The target is a cobalamin B12-binding domain-containing protein from Actinomycetes, or possibly one domain of it.

Target sequence: MAVGSGNGLSIVISSTASDTHTWNLVFLRMYLEELGHDVVNLGPCVAEDELVPGCLDARPDVIVLSSVNGHGFRDGLRAIARIREHPDLRGVTTVIGGKLDVAALTADQERALADAGFDAVFSDSHPGGSFVALLAGVRAELAS

Starting minibinder sequence: SLGRALEIFKKQLTEPLIQRMKTADGEEREKIKEFIEKLKEMNEPELFATFFLGPSEYIDVKP

The predicted pose of the binder on its target:
């Protein structure tokens, strides 16, 4: 697992397979870099067979999937399965955020994403007050 | 600083929105204008909610 320089984490950010949006990724990169992290942005429309090699090359401490097109639930389930089955990635902290369904994400959908292996799920019904805390927790664990 | 970075983000997003307004129809133009005005006033939690949490009012803007 890659370790960032000093105080920062190495973070991969990526859209999901069906999502062509980019401004969510622009925001995330600027936000995370300003918090002191090193960010690799894999870009929009990242299918599972592109996501895994991109993460292996980057060796991140954290993977952040971002999807705002309403299909992130389905795309996210496919992506996390590929991450958790890979021996070099299965232990990497992985989260997903955005507009993950065309309607408000239900508690059952959130639970399904967590059961599939996401360490956290961020949506309008589950605001991201814990995102910074999650990153701080990963950082503290790596330092110990 | 985060505040300075977020103001740069808003400016970078506003430029293509203004260009899009020049060719948009009346309904789309009003939606873009409304979003630009909203964007100007967003603080850090509102930007985070808009661009990472994906609320229903998120405008679909591409570079």
């Amino acid at each position: 697992m890659a370790v960032g320089s000093g105080n920062g984490l190495s973070i991969v950010i990526s859209s999901t397979a069906s999502d062509t949006h980019t401004w969510n990724l622009v925001f995330l990169r600027m936000y995370l870099e300003e918090l002191g992290h090193d960010v690799v942005n894999l870009g929009p429309c990242v299918a599972e067979d592109e996501l895994v090699p991109g993460c292996l090359d980057a060796r991140p401490d954290v993977i952040v999937l971002s999807s705002v097109n309403g299909h992130g639930f389905r795309d996210g389930l496919r992506a996390i399965a590929r991450i958790r089955e890979h021996p070099d990635l299965r232990g990497v902290t992985t989260v997903i955020g955005g507009k993950l369904d065309v309607a408000a994400l239900t508690a059952d959908q959130e639970r399904a994403l967590a059961d599939a292996g996401f360490d956290a799920v961020f949506s309008d019904s589950h605001p991201g007050g814990s995102f910074v805390a999650l990153l701080a927790g990963v950082r503290a664990e790596l330092a110990s | 600083s985060l505040g300075r970075a977020l103001e740069i983000f808003k400016k970078q997003l506003t430029e293509p929105l203004i260009q899009r307004m020049k060719t948009a129809d009346g309904e789309e133009r009003e939606k873009i204008k409304e979003f630009i005005e909203k964007l100007k006033e967003m603080n850090e939690p509102e930007l985070f909610a808009t661009f990472f949490l994906g609320p229903s009012e998120y405008i679909d803007v591409k570079p």

All structures and binding effects here are computed estimates, and none has been tested by experiment.

## Trial 1

What happens when the binder takes F to H at position 48, F to L at 51 and Y to F at 58? Computed binding goes down sharply, and the starting design remains the running best. In that design, F48 and F51 of the third helix flank target F27, with F48 also reaching target Y31 and F131, and F51 reaching W23. Binder Y58 rests on target V68. The variant cannot be placed reliably, so disruption of this aromatic cluster is only a plausible explanation.

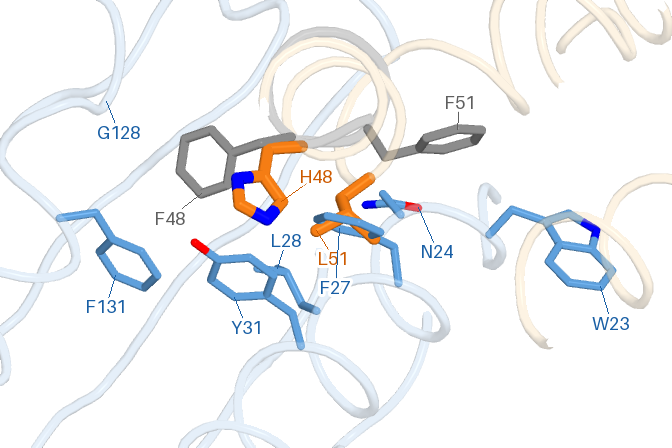
F to H at 48 and F to L at 51 are overlaid on the earlier pose near target W23, F27, Y31 and F131, with old side chains gray, new ones orange and target residues blue. Only one of the repeated predictions is pictured each time, with dashes for its possible hydrogen bonds; some don't hold up in repeat predictions, and the text doesn't count them.

## Trial 2

How does the binder fare with S to E at position 1, F to L at 52 and Y to I at 58? The set is predicted to impair binding severely and is dropped. Binder F52 originally sits among target L28, V64, G97, F122 and F131, with a backbone hydrogen bond to G98. Leucine may fill that hydrophobic pocket poorly, although no dependable arrangement emerges to show it.

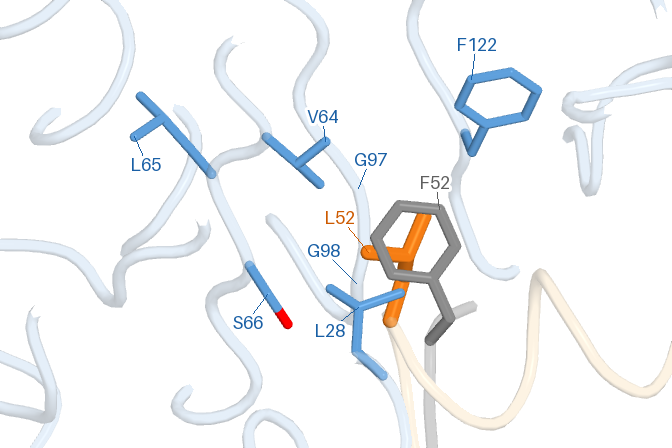
F to L at 52 is shown with target L28, V64, G97 and F122.

## Trial 3

What follows from Q to R at position 12, L to K at 13, L to A at 53 and V to I at 61? Computed binding falls steeply, so the running best stands. Binder A53 keeps the backbone hydrogen bond to target D124 and the contact with F122, but lacks leucine's reach to S123 and P127. Binder R12 adds target M30 and K13 still meets W23, while I61 and P63 lose hold of W23. Thinner packing in both regions probably outweighs the gains.

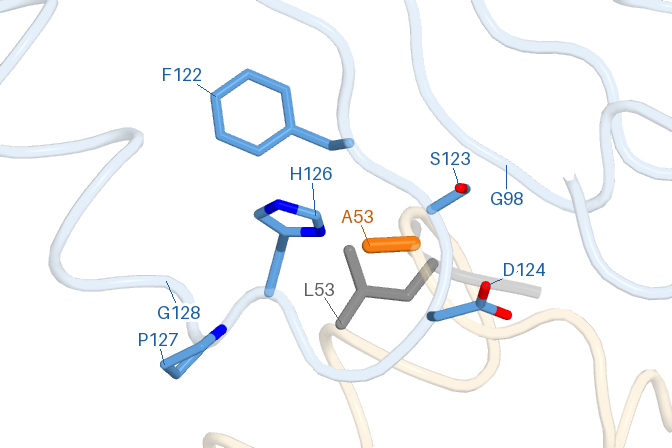
L to A at 53 appears beside target F122, S123, D124 and P127.

## Trial 4

What is the effect of F to I at position 9, L to N at 13, F to H at 51 and F to Y at 52? Together they are predicted to impair binding greatly, and none is kept. In the first helix, binder F9 spans target W23, V26, F27 and M30, and L13 lies against W23. The variant's position is uncertain, but shrinking F9 and adding polar groups at the other sites would be expected to suit these greasy surfaces badly.

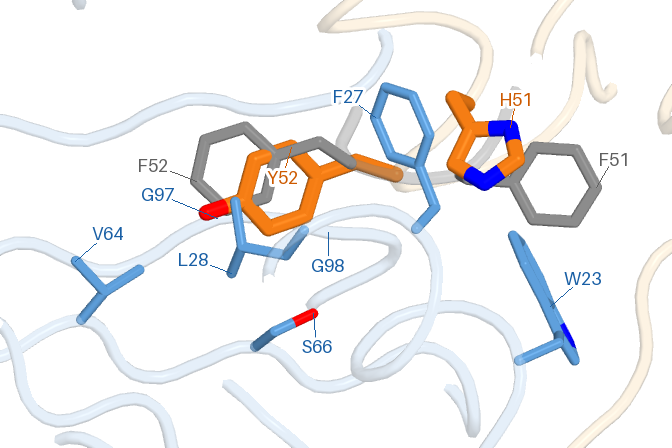
F to Y at 52 and F to H at 51 are drawn with target W23, F27, L28 and V64.

## Trial 5

Where do L to P at position 6, F to Y at 51, D to W at 60 and K to R at 62 lead? Computed binding goes far down, and the changes are discarded. Binder L6 normally touches target F27, and D60 touches H21. Proline could distort the first helix, and tyrosine brings a hydroxyl toward the target's aromatic rings. With no trustworthy model of the complex, neither idea can be checked.

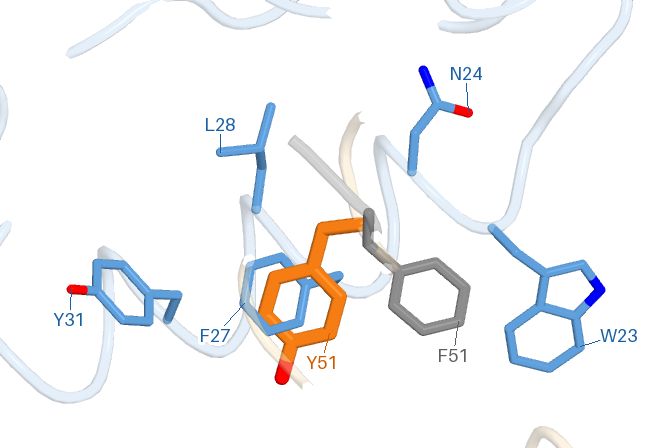
F to Y at 51 is overlaid on the earlier pose beside target W23, N24 and F27.

## Trial 6

What comes of L to M at position 2, L to T at 13, G to A at 54 and D to R at 60? Computed binding goes down, leaving the running best in place. Binder M2 extends from target Y31 and E34 to L35, but T13 leaves W23 and R60 only grazes H21 and V68. Although A5 gains target M30, the first helix also loses L6 against target F27, I8 against M30 and F9 against W23. That loosening may explain the decline.

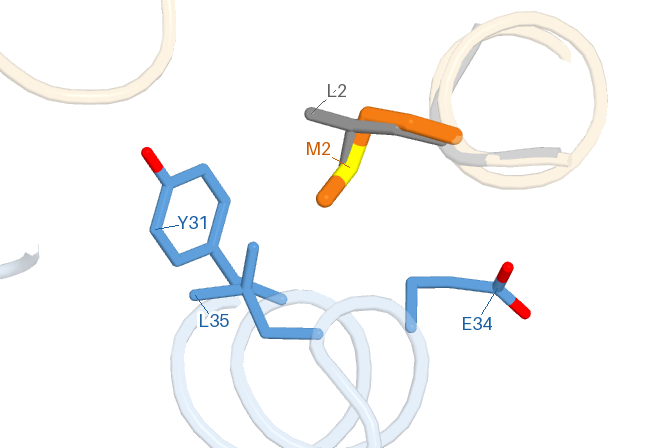
L to M at 2 is shown near target Y31, E34 and L35.

## Trial 7

How do A to V at position 5, F to Y at 9, F to E at 48 and P to K at 63 affect the design? They are predicted to impair binding heavily and are set aside. Binder A5 lies against target E34, and P63 against T22 and W23. The new contacts cannot be read reliably, but glutamate at 48 is a suspect, since it puts a charge where a ring met target F27, Y31 and F131.

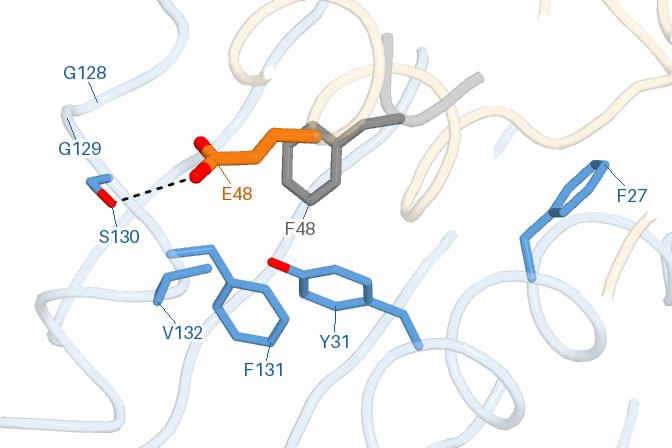
F to E at 48 appears with target F27, Y31 and F131.

## Trial 8

What about L to S at position 2, E to R at 44 and F to E at 51? A large drop in computed binding rules the set out. Binder L2 covers target Y31 and E34, and E44 hydrogen-bonds to Y31. No clear binding arrangement is found. Serine offers little cover, arginine reverses the charge at 44, and glutamate is a poor partner for target W23 and F27, so any of them could contribute.

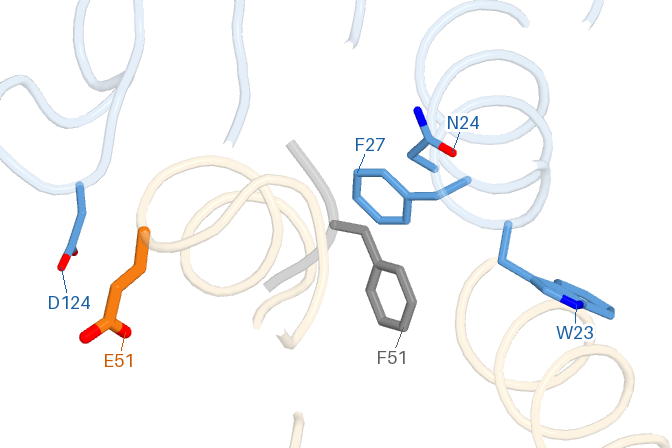
F to E at 51 is superimposed on the earlier pose near target W23, N24 and F27.

## Trial 9

What results from L to K at position 2, L to V at 13 and L to N at 53? Computed binding goes down a long way, and the running best is unchanged. Binder K2 hydrogen-bonds to target E34 through the backbone but gives up Y31. V13 keeps target W23, while P63 loses it. N53 retains the backbone bond to target D124 yet sheds the packing against F122, S123 and P127, suggesting that the bond alone is not enough.

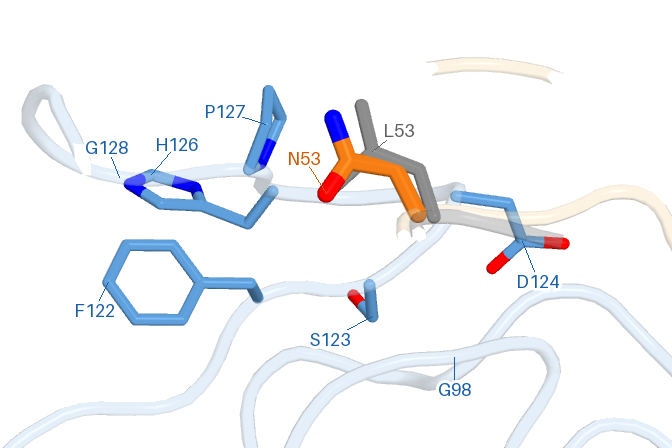
L to N at 53 is drawn beside target F122, S123, D124 and P127.

## Trial 10

How does the design respond to L to A at position 2, F to L at 48, F to Y at 51 and P to A at 63? The combination is predicted to impair binding markedly and is not retained. Most of these changes trim side chains that met target Y31, F27 or W23. Lost hydrophobic surface is a reasonable guess, though the variant's placement is too uncertain to confirm it.

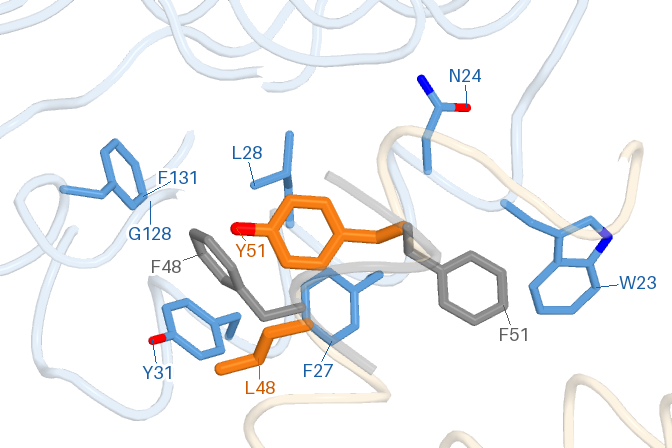
F to Y at 51 and F to L at 48 are laid over the earlier pose near target W23, F27, Y31 and F131.

## Trial 11

What do L to Y at position 2, F to W at 51, F to W at 52 and P to Y at 63 do? Computed binding plunges, so the running best holds. Every replacement is a larger aromatic, yet no convincing complex forms in the model. Together with the earlier replacements at 51 and 52, this suggests that shape matters there as well as hydrophobicity.

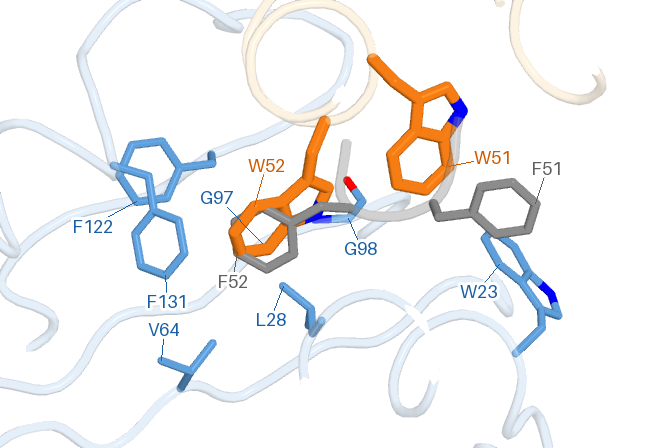
F to W at both 52 and 51 is shown among target W23, L28, V64, F122 and F131.

## Trial 12

What is the outcome of I to L at position 8, P to A at 16, I to R at 18 and Y to Q at 58? Computed binding stays about level, and the changes are not adopted. Binder L8 preserves the contact with target M30, and R18 stays off the interface. A16 settles against target W23, which proline only brushed, while Q58 largely withdraws from V68. These effects may be small or may cancel.

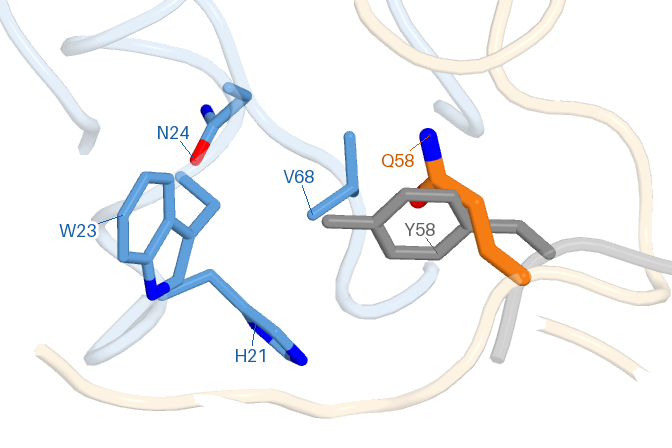
Y to Q at 58 appears near target H21, W23, N24 and V68.

## Trial 13

What happens with Q to L at position 12, E to A at 15, D to S at 25 and Y to Q at 58? Predicted binding is essentially unchanged, as is the running best. Binder L12 adds target M30 to the existing W23 contact, but Q58 loses V68. Positions 15 and 25 have no lasting contact before or after. The tyrosine at 58 again looks dispensable, unless another change compensates.

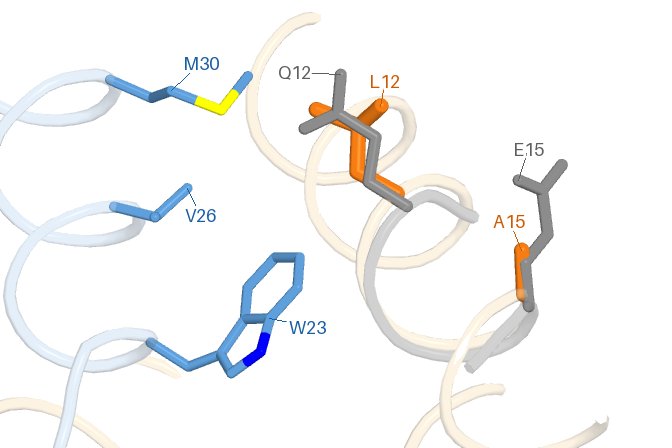
Q to L at 12 and E to A at 15 are drawn with target W23, V26 and M30.

## Trial 14

How do Q to K at position 12, E to N at 44, F to I at 48 and F to L at 51 turn out? They are predicted to impair binding substantially and are left behind. Both binder rings flanking target F27 become aliphatic, and the side chain that hydrogen-bonded to target Y31 is shortened. The model gives no firm placement, but the result fits a preference for phenylalanine here.

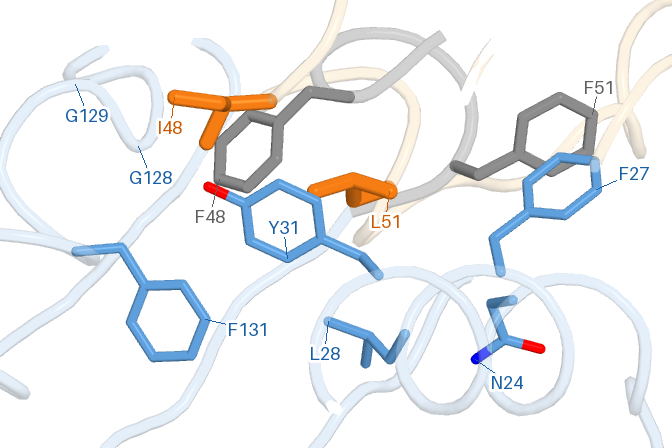
F to L at 51 and F to I at 48 are shown by target F27, Y31 and F131.

## Trial 15

What follows when the binder takes Q to L at position 12, P to A at 16 and E to A at 34? Computed binding goes up, and this design becomes the running best. Binder L12 bridges target W23 and M30, a natural setting for a nonpolar side chain, and D60 gains contact with W23. A16 only brushes W23, though alanine generally suits a helix better than proline. Binder position 34, in the second helix, stays off the target. The changes at 12 and 16 each appeared earlier without a net gain, so the credit belongs to the combination.

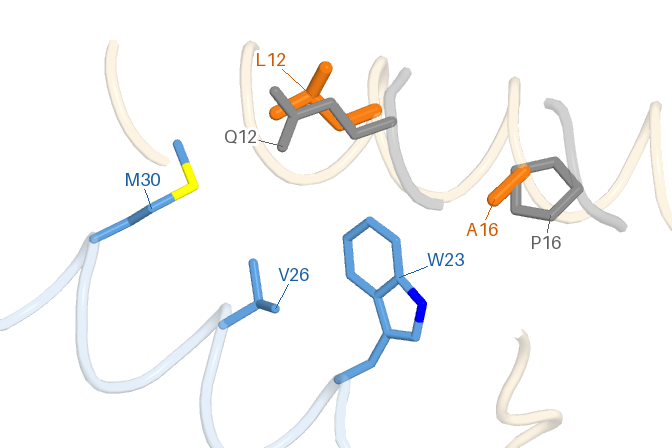
Q to L at 12 and P to A at 16 appear beside target W23, V26 and M30.

## Trial 16

What is the effect of L to V at position 2, L to M at 12, L to K at 53 and G to A at 54? The set is predicted to impair binding relative to the new running best and is dropped. Binder V2 adds target L35, and M12 keeps W23 and M30. K53 still touches target F122 and S123 but loses the backbone bond to D124, next to A54. Binder F52 trades target F131 for S66, and F51 and Y58 lose N24. The end of the third helix may have shifted unfavorably.

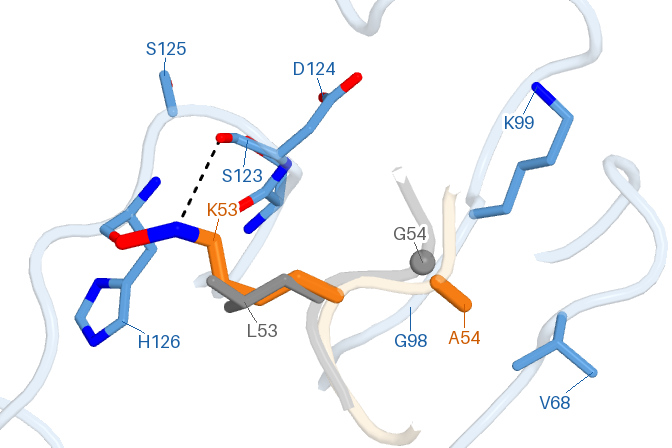
L to K at 53 and G to A at 54 are drawn near target G98, K99, S123 and D124.

## Trial 17

Where do L to W at position 2, F to T at 52 and D to H at 60 take the design? Computed binding goes down sharply, and the running best stays. Binder T52 keeps the backbone bond to target G98 and touches F27 and L28, but no longer reaches V64, G97, F122 or F131. H60 hydrogen-bonds to target T20 and H21 in place of aspartate's bonds to T22 and W23. W2 spreads onto target F27 and M30, while neighboring contacts from binder S1, I8 and E44 are lost. The vacated pocket is a likely contributor.

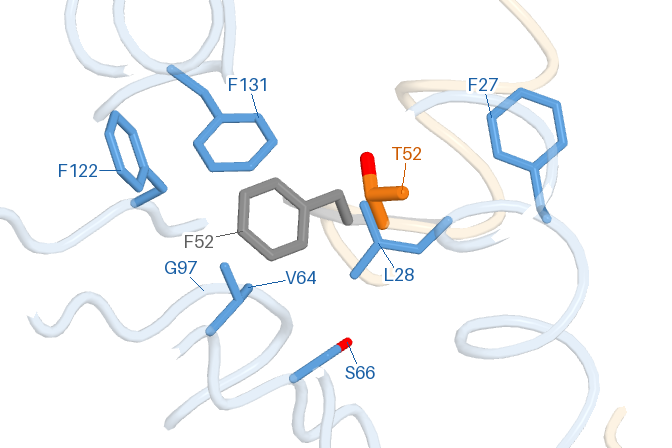
F to T at 52 is shown among target F27, L28, V64, F122 and F131.

## Trial 18

What comes of L to M at position 2, P to L at 55, S to E at 56 and K to P at 62? These changes are predicted to improve binding and are carried forward. Binder M2 adds target L35 and a backbone hydrogen bond to E34, while L55 rests against D124, which proline only skimmed. E56 stays clear of the target, and P62 just grazes W23, though it may stiffen the tail. Binder L53 swaps target S123 for P127, E44 loses its hydrogen bond to Y31, and D60 loses its packing on W23. Added packing may outweigh these losses, but M2 also featured in trial 6, and no single change can claim the gain.

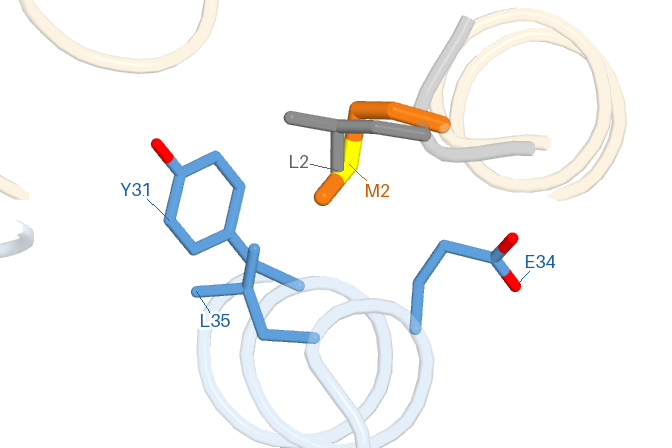
L to M at 2 is drawn with target Y31, E34 and L35.

## The overall best

The best design combines the changes from trials 15 and 18. Its computed binding is far above that of the start, and its interface is modeled with confidence.

Final sequence: SMGRALEIFKKLLTEALIQRMKTADGEEREKIKAFIEKLKEMNEPELFATFFLGLEEYIDVPP

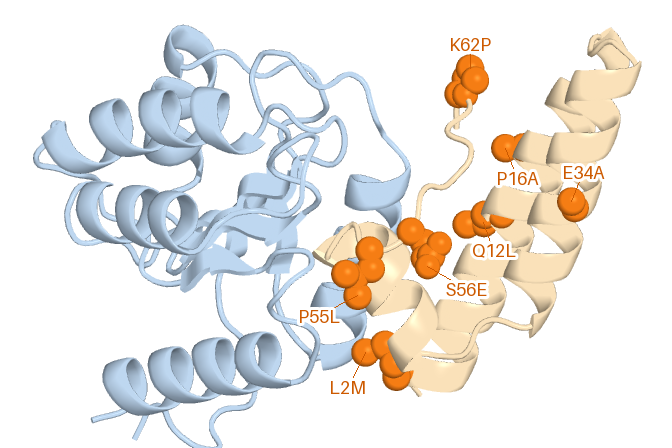
The final complex shows the target in pale blue, the binder in pale orange and the side chains that differ from the start as orange spheres.

## What this target wants

The predictions favor a hydrophobic grip on the target helix running from W23 to L35. Binder F9, F48 and F51 gather around target F27, while F52 fills the pocket lined by target L28, V64, F122 and F131. Phenylalanine is the best-supported choice at all four positions, although changes were never tested singly. Leucine at 53 adds packing against target F122 and P127, and the backbones of 52 and 53 hydrogen-bond to target G98 and D124.

Around this core, the models favor nonpolar side chains: binder L12, L13 and A16 against target W23, M2 against Y31 and L35, and L55 beside D124. In the tail, binder Y58 hydrogen-bonds to target N24 and D60 to T22 and the W23 backbone, while V61 and P63 add cover for W23.

The predictions argue against shrinking, enlarging or adding polarity to the core phenylalanines. They also disfavor short or polar replacements at 13 and 53, and extra contacts at the edge that come at the expense of the core.